# Design review: a helical minibinder against a dehydrogenase

The target is a dehydrogenase, possibly just one domain of it.

Target sequence: MHSPHAKRPGSKPPSPRGIRRACSKELYRTTKRLKLYLPPETLKQGEELYYRKVIGNLIWIHENYSNKKLLCDWWEKDVCSELAELWQVPERQLASAFRDAFGG

The site combines a loop (Ser11 and Pro13 to Ser15) with two helical stretches, one carrying Pro16, Arg17, Ile19 and Arg20, the other running from Tyr51 to His62. The binder, 76 residues long, faces it with its second and third helices.

Starting binder: MLSRRERRRIRRALREAIRRFEENGNEDIYVEIFRFFLRILQEVKREGDEELFDEAIEAYERLGDLYEEAIRRRRR

In silico complex, binder last:
Amino acid sequence: MHSPHAKRPGSKPPSPRGIRRACSKELYRTTKRLKLYLPPETLKQGEELYYRKVIGNLIWIHENYSNKKLLCDWWEKDVCSELAELWQVPERQLASAFRDAFGG
Amino acid sequence: MLSRRERRRIRRALREAIRRFEENGNEDIYVEIFRFFLRILQEVKREGDEELFDEAIEAYERLGDLYEEAIRRRRR
């Protein structure tokens, strides 16, 4: 199964709801690896932040959909620091958790 | 950085794309408009225009809602 942010070329375009669900699922898997409890409002804020990052880079993500290492490198570079600050989690632990969850 | 004229052009283009889909909600038109919205979102994000980026996201969300409604009506 491919996450919506790594969609195969030529497939039907994703809907905003589909992208949001993928973002929520990816962050859920990441927080499970951290064994992290976040208040629902804080978790939702992280999902919105991630959604905005994905939407703003979706063409590039689509072009690289099968390159898990490159997608995780992007996530670590462009998403992780802001999310770590929002969630009050050490940045390196968060980046490692995401990469472990998605095989990059 | 986007000029005021470029920002107005983008806003108009987003509104007109949504109106075009509202008038004719077929899947081929959705694909065309979706690709246009993604290019706008990427460009506006790259230029750092946060206000216009938020506006473009809202427009994209509205397009998505219209598309999902159109699919539901056709599959009946």

All structures and binding changes here are computed, and none is measured at the bench. Each design mutates the incumbent, meaning the best binder so far, and is compared with it.

## 1. p.Glu61Gln

Binder Glu61, on helix 3, forms a salt bridge with target Arg20 and a hydrogen bond to target Tyr51. Once p.Glu61Gln is adopted, the binder is predicted to bind more loosely.

Glutamine only grazes those residues and target Pro16. It is similar in size but neutral, so the missing charge probably accounts for the loss. The starting binder remains the incumbent.

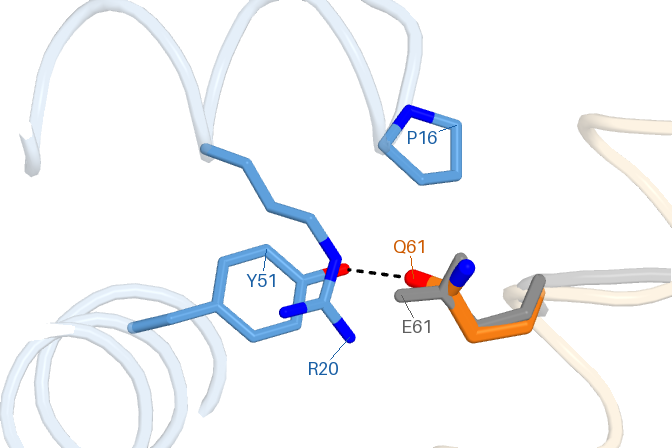
Binder p.Glu61Gln beside target Pro16, Arg20 and Tyr51, with the old side chain gray, the new one orange and target residues blue. These views use one predicted model apiece and draw its polar contacts as dashes; the description keeps to bonds found in a majority of the models.

## 2. p.Glu61Val

The same glutamate, partner to target Arg20 and Tyr51, becomes a short, branched hydrophobe. For p.Glu61Val, we'd expect binding to be much weaker than the incumbent's.

The complex cannot be modelled reliably, leaving no contacts to interpret. Valine offers neither charge nor hydrogen bonding, which may be why it fares worse than glutamine. Glu61 stays.

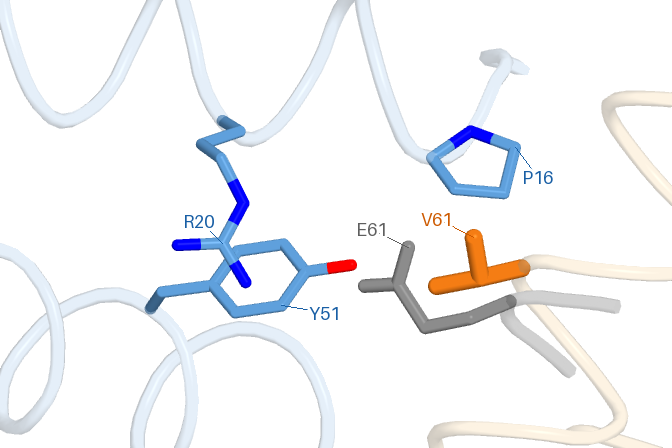
Binder p.Glu61Val with target Pro16, Arg20 and Tyr51.

## 3. p.Tyr60Phe

Binder Tyr60, on helix 3, lies against target Pro16, Ile19 and Ile55 and hydrogen-bonds to the backbone of target Pro14. With p.Tyr60Phe introduced, predicted affinity rises sharply.

The hydrogen bond goes, but the ring still meets Pro16 and Ile19, and binder Phe34 now reaches Ile19 too. Burying a hydroxyl in this nonpolar patch plausibly costs more than its bond repays. This design becomes the incumbent.

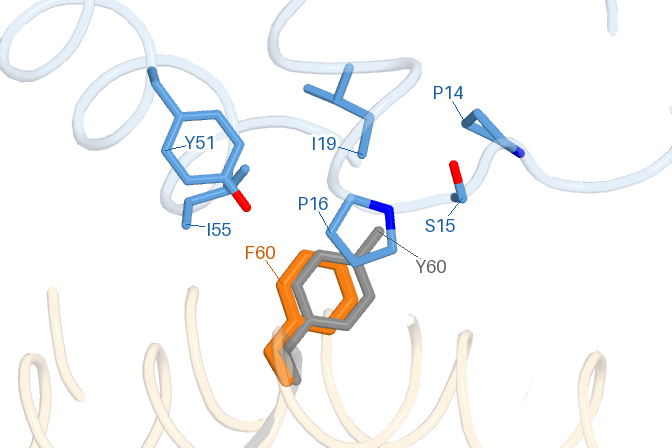
Binder p.Tyr60Phe among target Pro14, Ser15, Pro16, Ile19, Tyr51 and Ile55.

## 4. p.Phe53Gln + p.Glu68Asp

On helix 3, binder Phe53 rests on target Arg52 and Gly56, while binder Glu68 pairs with target Arg17. The sequence containing both mutations is predicted to bind more loosely.

Asp68 preserves the salt bridge. Gln53 trades the ring's packing for a hydrogen bond to Arg52, and binder Glu50 loses its salt bridge to that arginine. Position 53 is the likelier cause, though this design cannot separate the two. Neither mutation is kept.

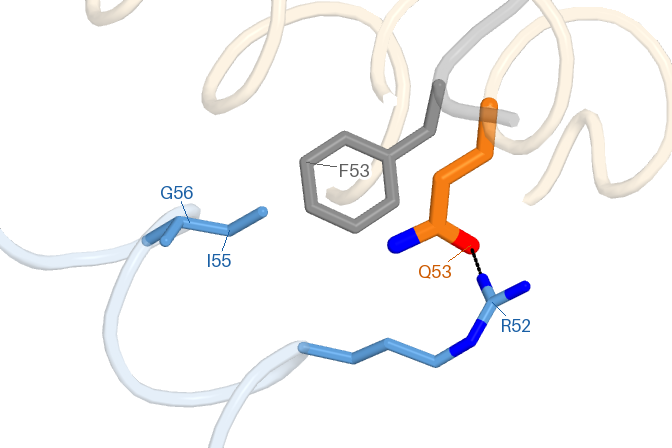
Binder p.Phe53Gln near target Arg52, Ile55 and Gly56.

## 5. p.Phe53Leu + p.Ile57Val

Binder Phe53 covers target Arg52 and Gly56, and Ile57, a helical turn away, touches target Arg52 and Ile55. Compared with the incumbent, the binder carrying both mutations shows a large loss of predicted affinity.

No trustworthy binding pose emerges. Shrinking two neighbouring hydrophobes may leave this patch underfilled, but the share of each is unknown. Both are dropped.

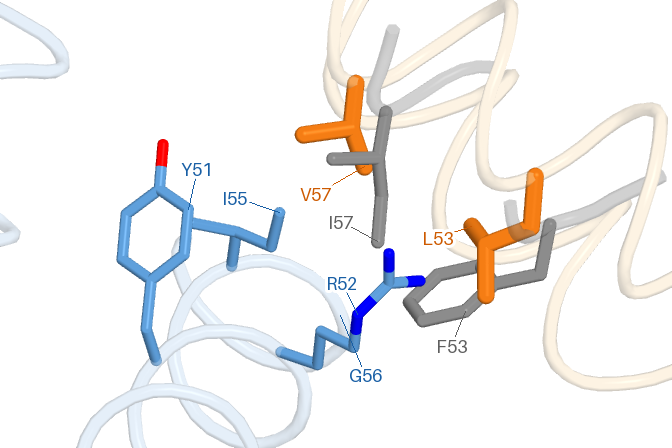
Binder p.Phe53Leu + p.Ile57Val with target Tyr51, Arg52, Ile55 and Gly56.

## 6. p.Leu38Ile

Binder Leu38, on helix 2, nestles against target Leu58 and Ile59. Predicted binding places p.Leu38Ile below the incumbent.

Isoleucine keeps those partners, and binder Gln42 gains contacts along target Gly56 to Leu58. However, binder Arg39 leaves target Ile59, and binder Ile57 leaves target Ile55. Branching closer to the backbone may shift how the helices sit in this context. The incumbent stands.

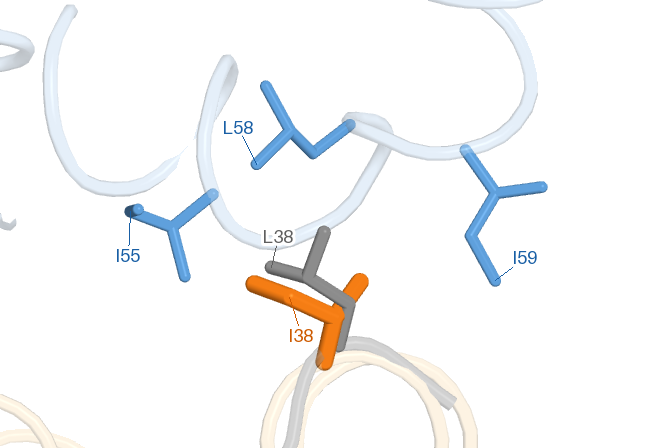
Binder p.Leu38Ile beside target Ile55, Leu58 and Ile59.

## 7. p.Arg39Met

Binder Arg39, on helix 2, leans on target Ile59. Once p.Arg39Met is adopted, the binder is predicted to bind about as before.

Methionine makes the same contact, suggesting that it needs only a nonpolar stretch of side chain and that the charge matters little. Arg39 is retained.

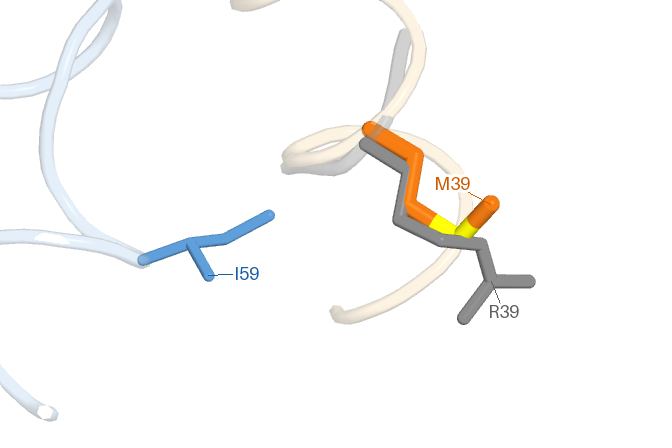
Binder p.Arg39Met next to target Ile59.

## 8. p.Lys45Glu + p.Phe53Ser

Binder Lys45, on helix 2, touches target Gly56 and sits near the like-charged target Lys53. Binder Phe53 lies over target Arg52 and Gly56. For this pair of mutations, we'd expect binding to be far weaker than the incumbent's.

Glu45 forms a salt bridge with Lys53, but Ser53 hardly reaches Arg52, and binder Phe34 slips off target Ile19. Losing the ring probably outweighs any benefit from the charge reversal, whose own effect is unresolved. Neither carries forward.

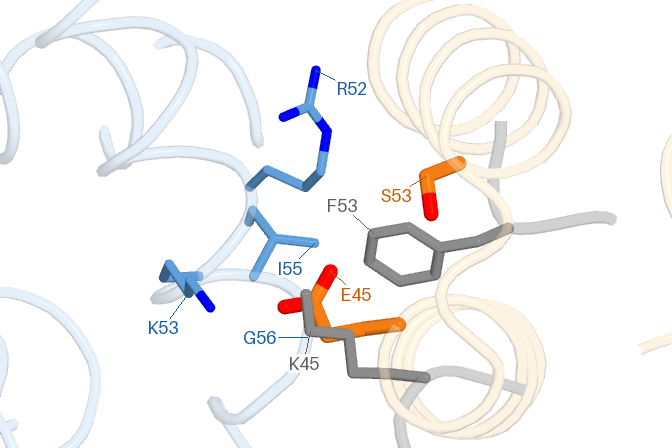
Binder p.Lys45Glu + p.Phe53Ser near target Arg52, Lys53, Ile55 and Gly56.

## 9. p.Phe53Leu

Here binder Phe53, the ring over target Arg52 and Gly56, changes alone. With p.Phe53Leu introduced, predicted affinity falls steeply.

Leucine holds Arg52 but misses Gly56, and binder Phe34, Arg39 and Ile57 also lose contacts. Hydrophobicity alone seems insufficient: a flat ring can lie along an arginine and cover the backbone that a glycine leaves exposed. This mutation could explain design 5 by itself. Phe53 stays.

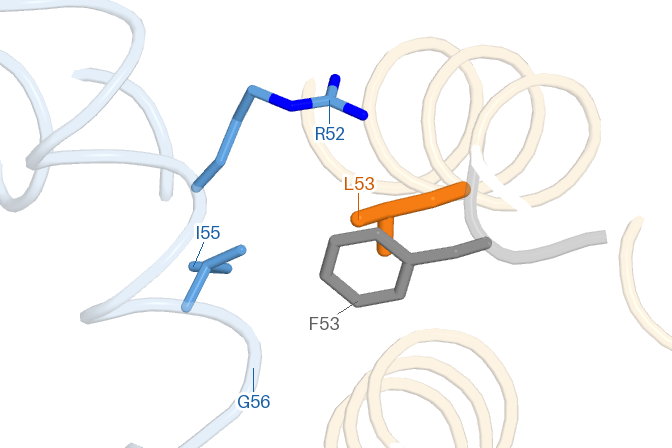
Binder p.Phe53Leu against target Arg52, Ile55 and Gly56.

## 10. p.Arg39Tyr

Binder Arg39, in contact with target Ile59, now becomes aromatic. The sequence containing p.Arg39Tyr is predicted to bind with essentially unchanged tightness.

Tyrosine also rests on Ile59. Three quite different side chains serve equally well, so the position appears tolerant. The incumbent is unchanged.

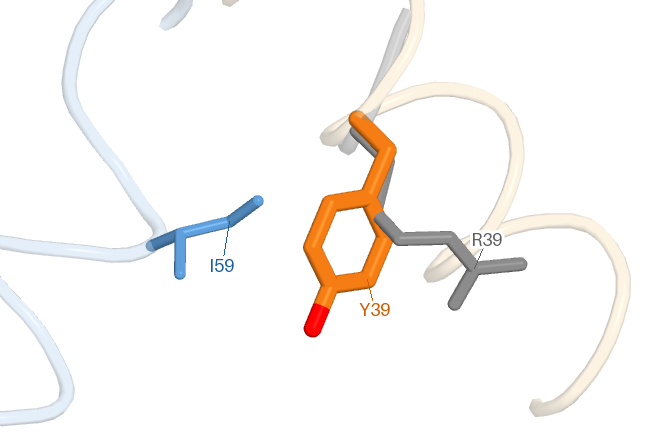
Binder p.Arg39Tyr next to target Ile59.

## 11. p.Phe53Val + p.Glu68Asn

These mutations replace the binder's ring on target Arg52 and Gly56 and its acidic partner for target Arg17. Compared with the incumbent, the binder carrying both shows a severe loss of predicted affinity.

Neither new residue keeps a stable hold on the target, and binder Tyr30 and Phe34 lose contact with target Pro14. Valine is presumably too short to stand in for the ring, although the pair leaves the cause ambiguous. Both are discarded.

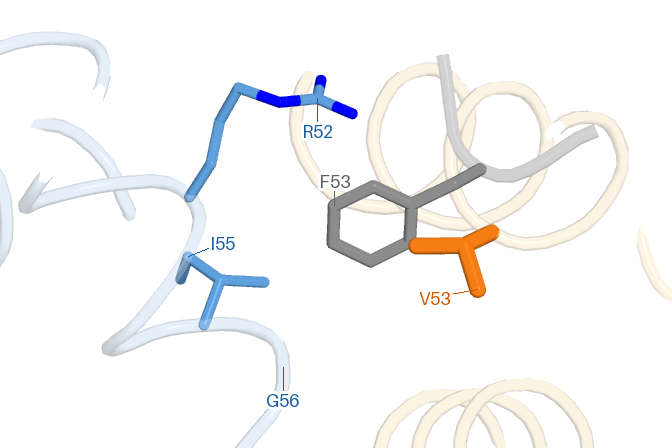
Binder p.Phe53Val with target Arg52, Ile55 and Gly56.

## 12. p.Glu68Asn

Binder Glu68, salt-bridged to target Arg17, is mutated on its own. Predicted binding places p.Glu68Asn level with the incumbent.

Asparagine makes no lasting target contact, so this bridge looks dispensable, perhaps because water competes for it. That points to Val53 as the main problem in design 11. With nothing gained, Glu68 remains.

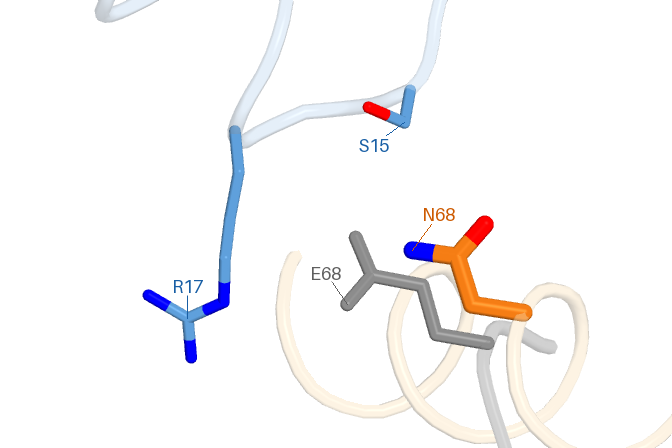
Binder p.Glu68Asn near target Ser15 and Arg17.

## 13. p.Asp54Trp

Binder Asp54, on helix 3, forms a salt bridge with target Arg52. Once p.Asp54Trp is adopted, the binder is predicted to bind much more loosely.

Tryptophan lies against Arg52 but cannot balance its charge, while binder Phe34 and Arg39 lose their packing on target Ile19 and Ile59. The lost charge, the added bulk or both may be responsible. Asp54 stays.

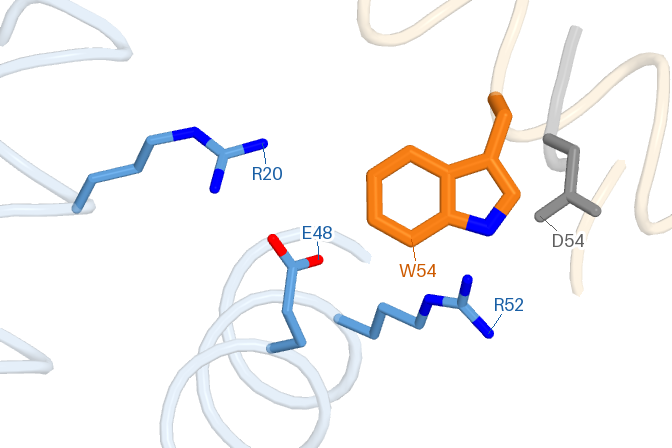
Binder p.Asp54Trp with target Arg20, Glu48 and Arg52.

## 14. p.Arg35Trp

Binder Arg35, on helix 2, has no consistent contact with the target. For p.Arg35Trp, we'd expect binding to be stronger than the incumbent's.

The indole settles on target Ile59 and His62. The mutation also removes a positive charge from a binder facing a basic site, so the new contacts need not be the source of the gain. This design, carrying Trp35 and Phe60, becomes the incumbent.

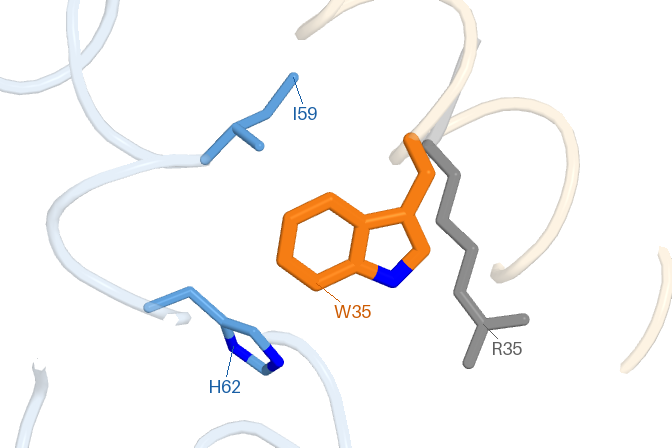
Binder p.Arg35Trp beside target Ile59 and His62.

## 15. p.Trp35Thr

Binder Trp35, lying on target Ile59 and His62, gives way to a small polar residue. With p.Trp35Thr introduced, predicted affinity holds steady.

Threonine has no persistent target contact, and the binder's packing around target Pro13 and Ser15 rearranges. The indole's contacts therefore don't explain design 14 well, and removing the arginine may be what counts. Trp35 remains in the incumbent.

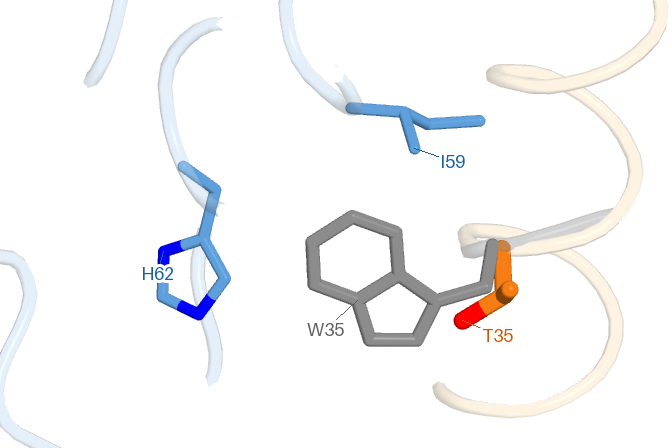
Binder p.Trp35Thr with target Ile59 and His62.

## 16. p.Leu38Ile + p.Gln42Gly

Binder Leu38 meets target Leu58 and Ile59, while Gln42, one turn along helix 2, only brushes target Gly56 and Ile59. The sequence containing both mutations is predicted to bind more tightly.

Ile38 keeps the same partners, Gly42 skims Gly56, and binder Phe34 trades target Pro13 for Ser15 and Leu58. Removing the glutamine side chain may give the helix room to settle. Ile38 alone lowers predicted affinity in design 6, but that binder lacks Trp35, and Gly42 is untested alone, so the credit belongs to the pair. Both enter the incumbent.

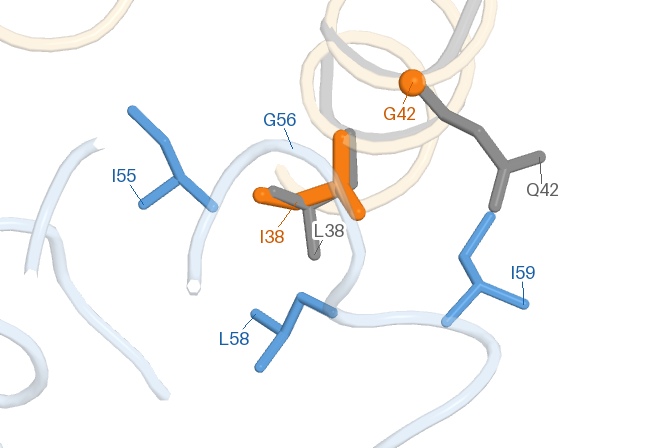
Binder p.Leu38Ile + p.Gln42Gly beside target Ile55, Gly56, Leu58 and Ile59.

## 17. p.Phe34Leu

Binder Phe34, on helix 2, contacts target Pro14, Ser15, Ile19 and Leu58. Compared with the incumbent, the binder carrying p.Phe34Leu shows a large loss of predicted affinity.

Leucine touches only target Pro13, and binder Tyr30 loses both its packing on Pro13 and its hydrogen bond to the Pro14 backbone. The ring seems necessary to span the target's loop and helices. Phe34 stays.

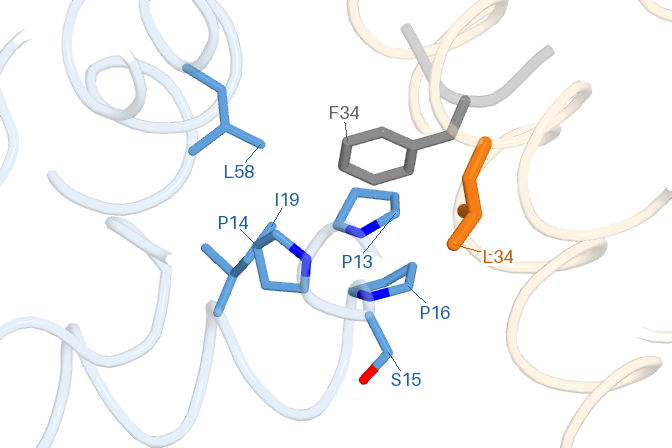
Binder p.Phe34Leu among target Pro13, Pro14, Ser15, Pro16, Ile19 and Leu58.

## The best design

Design 16 is the best overall, carrying p.Arg35Trp + p.Leu38Ile + p.Gln42Gly + p.Tyr60Phe. It is predicted to bind far better than the starting binder, and its interface is modelled with confidence.

Final binder: MLSRRERRRIRRALREAIRRFEENGNEDIYVEIFWFFIRILGEVKREGDEELFDEAIEAFERLGDLYEEAIRRRRR

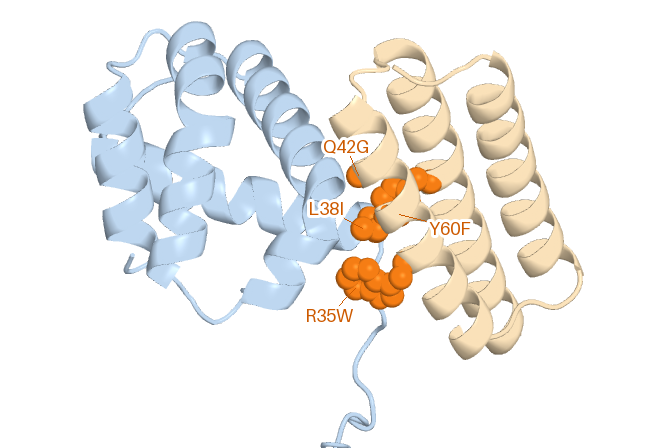
The final complex, with the target pale blue, the binder pale orange and side chains that differ from the start as orange spheres.

## What this target wants

The predictions favor phenylalanine at three binder positions: 34, spanning target Pro14, Ser15, Ile19 and Leu58; 53, over target Arg52 and Gly56; and 60, against target Pro16, Ile19 and Ile55. They also favor acids at binder 54 and 61, facing target Arg52 and Arg20. On helix 2, they prefer Ile38 together with Gly42, and tryptophan or threonine over arginine at 35. Binder positions 39 and 68 appear tolerant.

The predictions argue against smaller, nonaromatic residues at 34 or 53, a tyrosine hydroxyl at 60, a neutral residue at 61 and tryptophan at 54. An added hydrogen bond or salt bridge is not expected to make up for losing the ring at 53.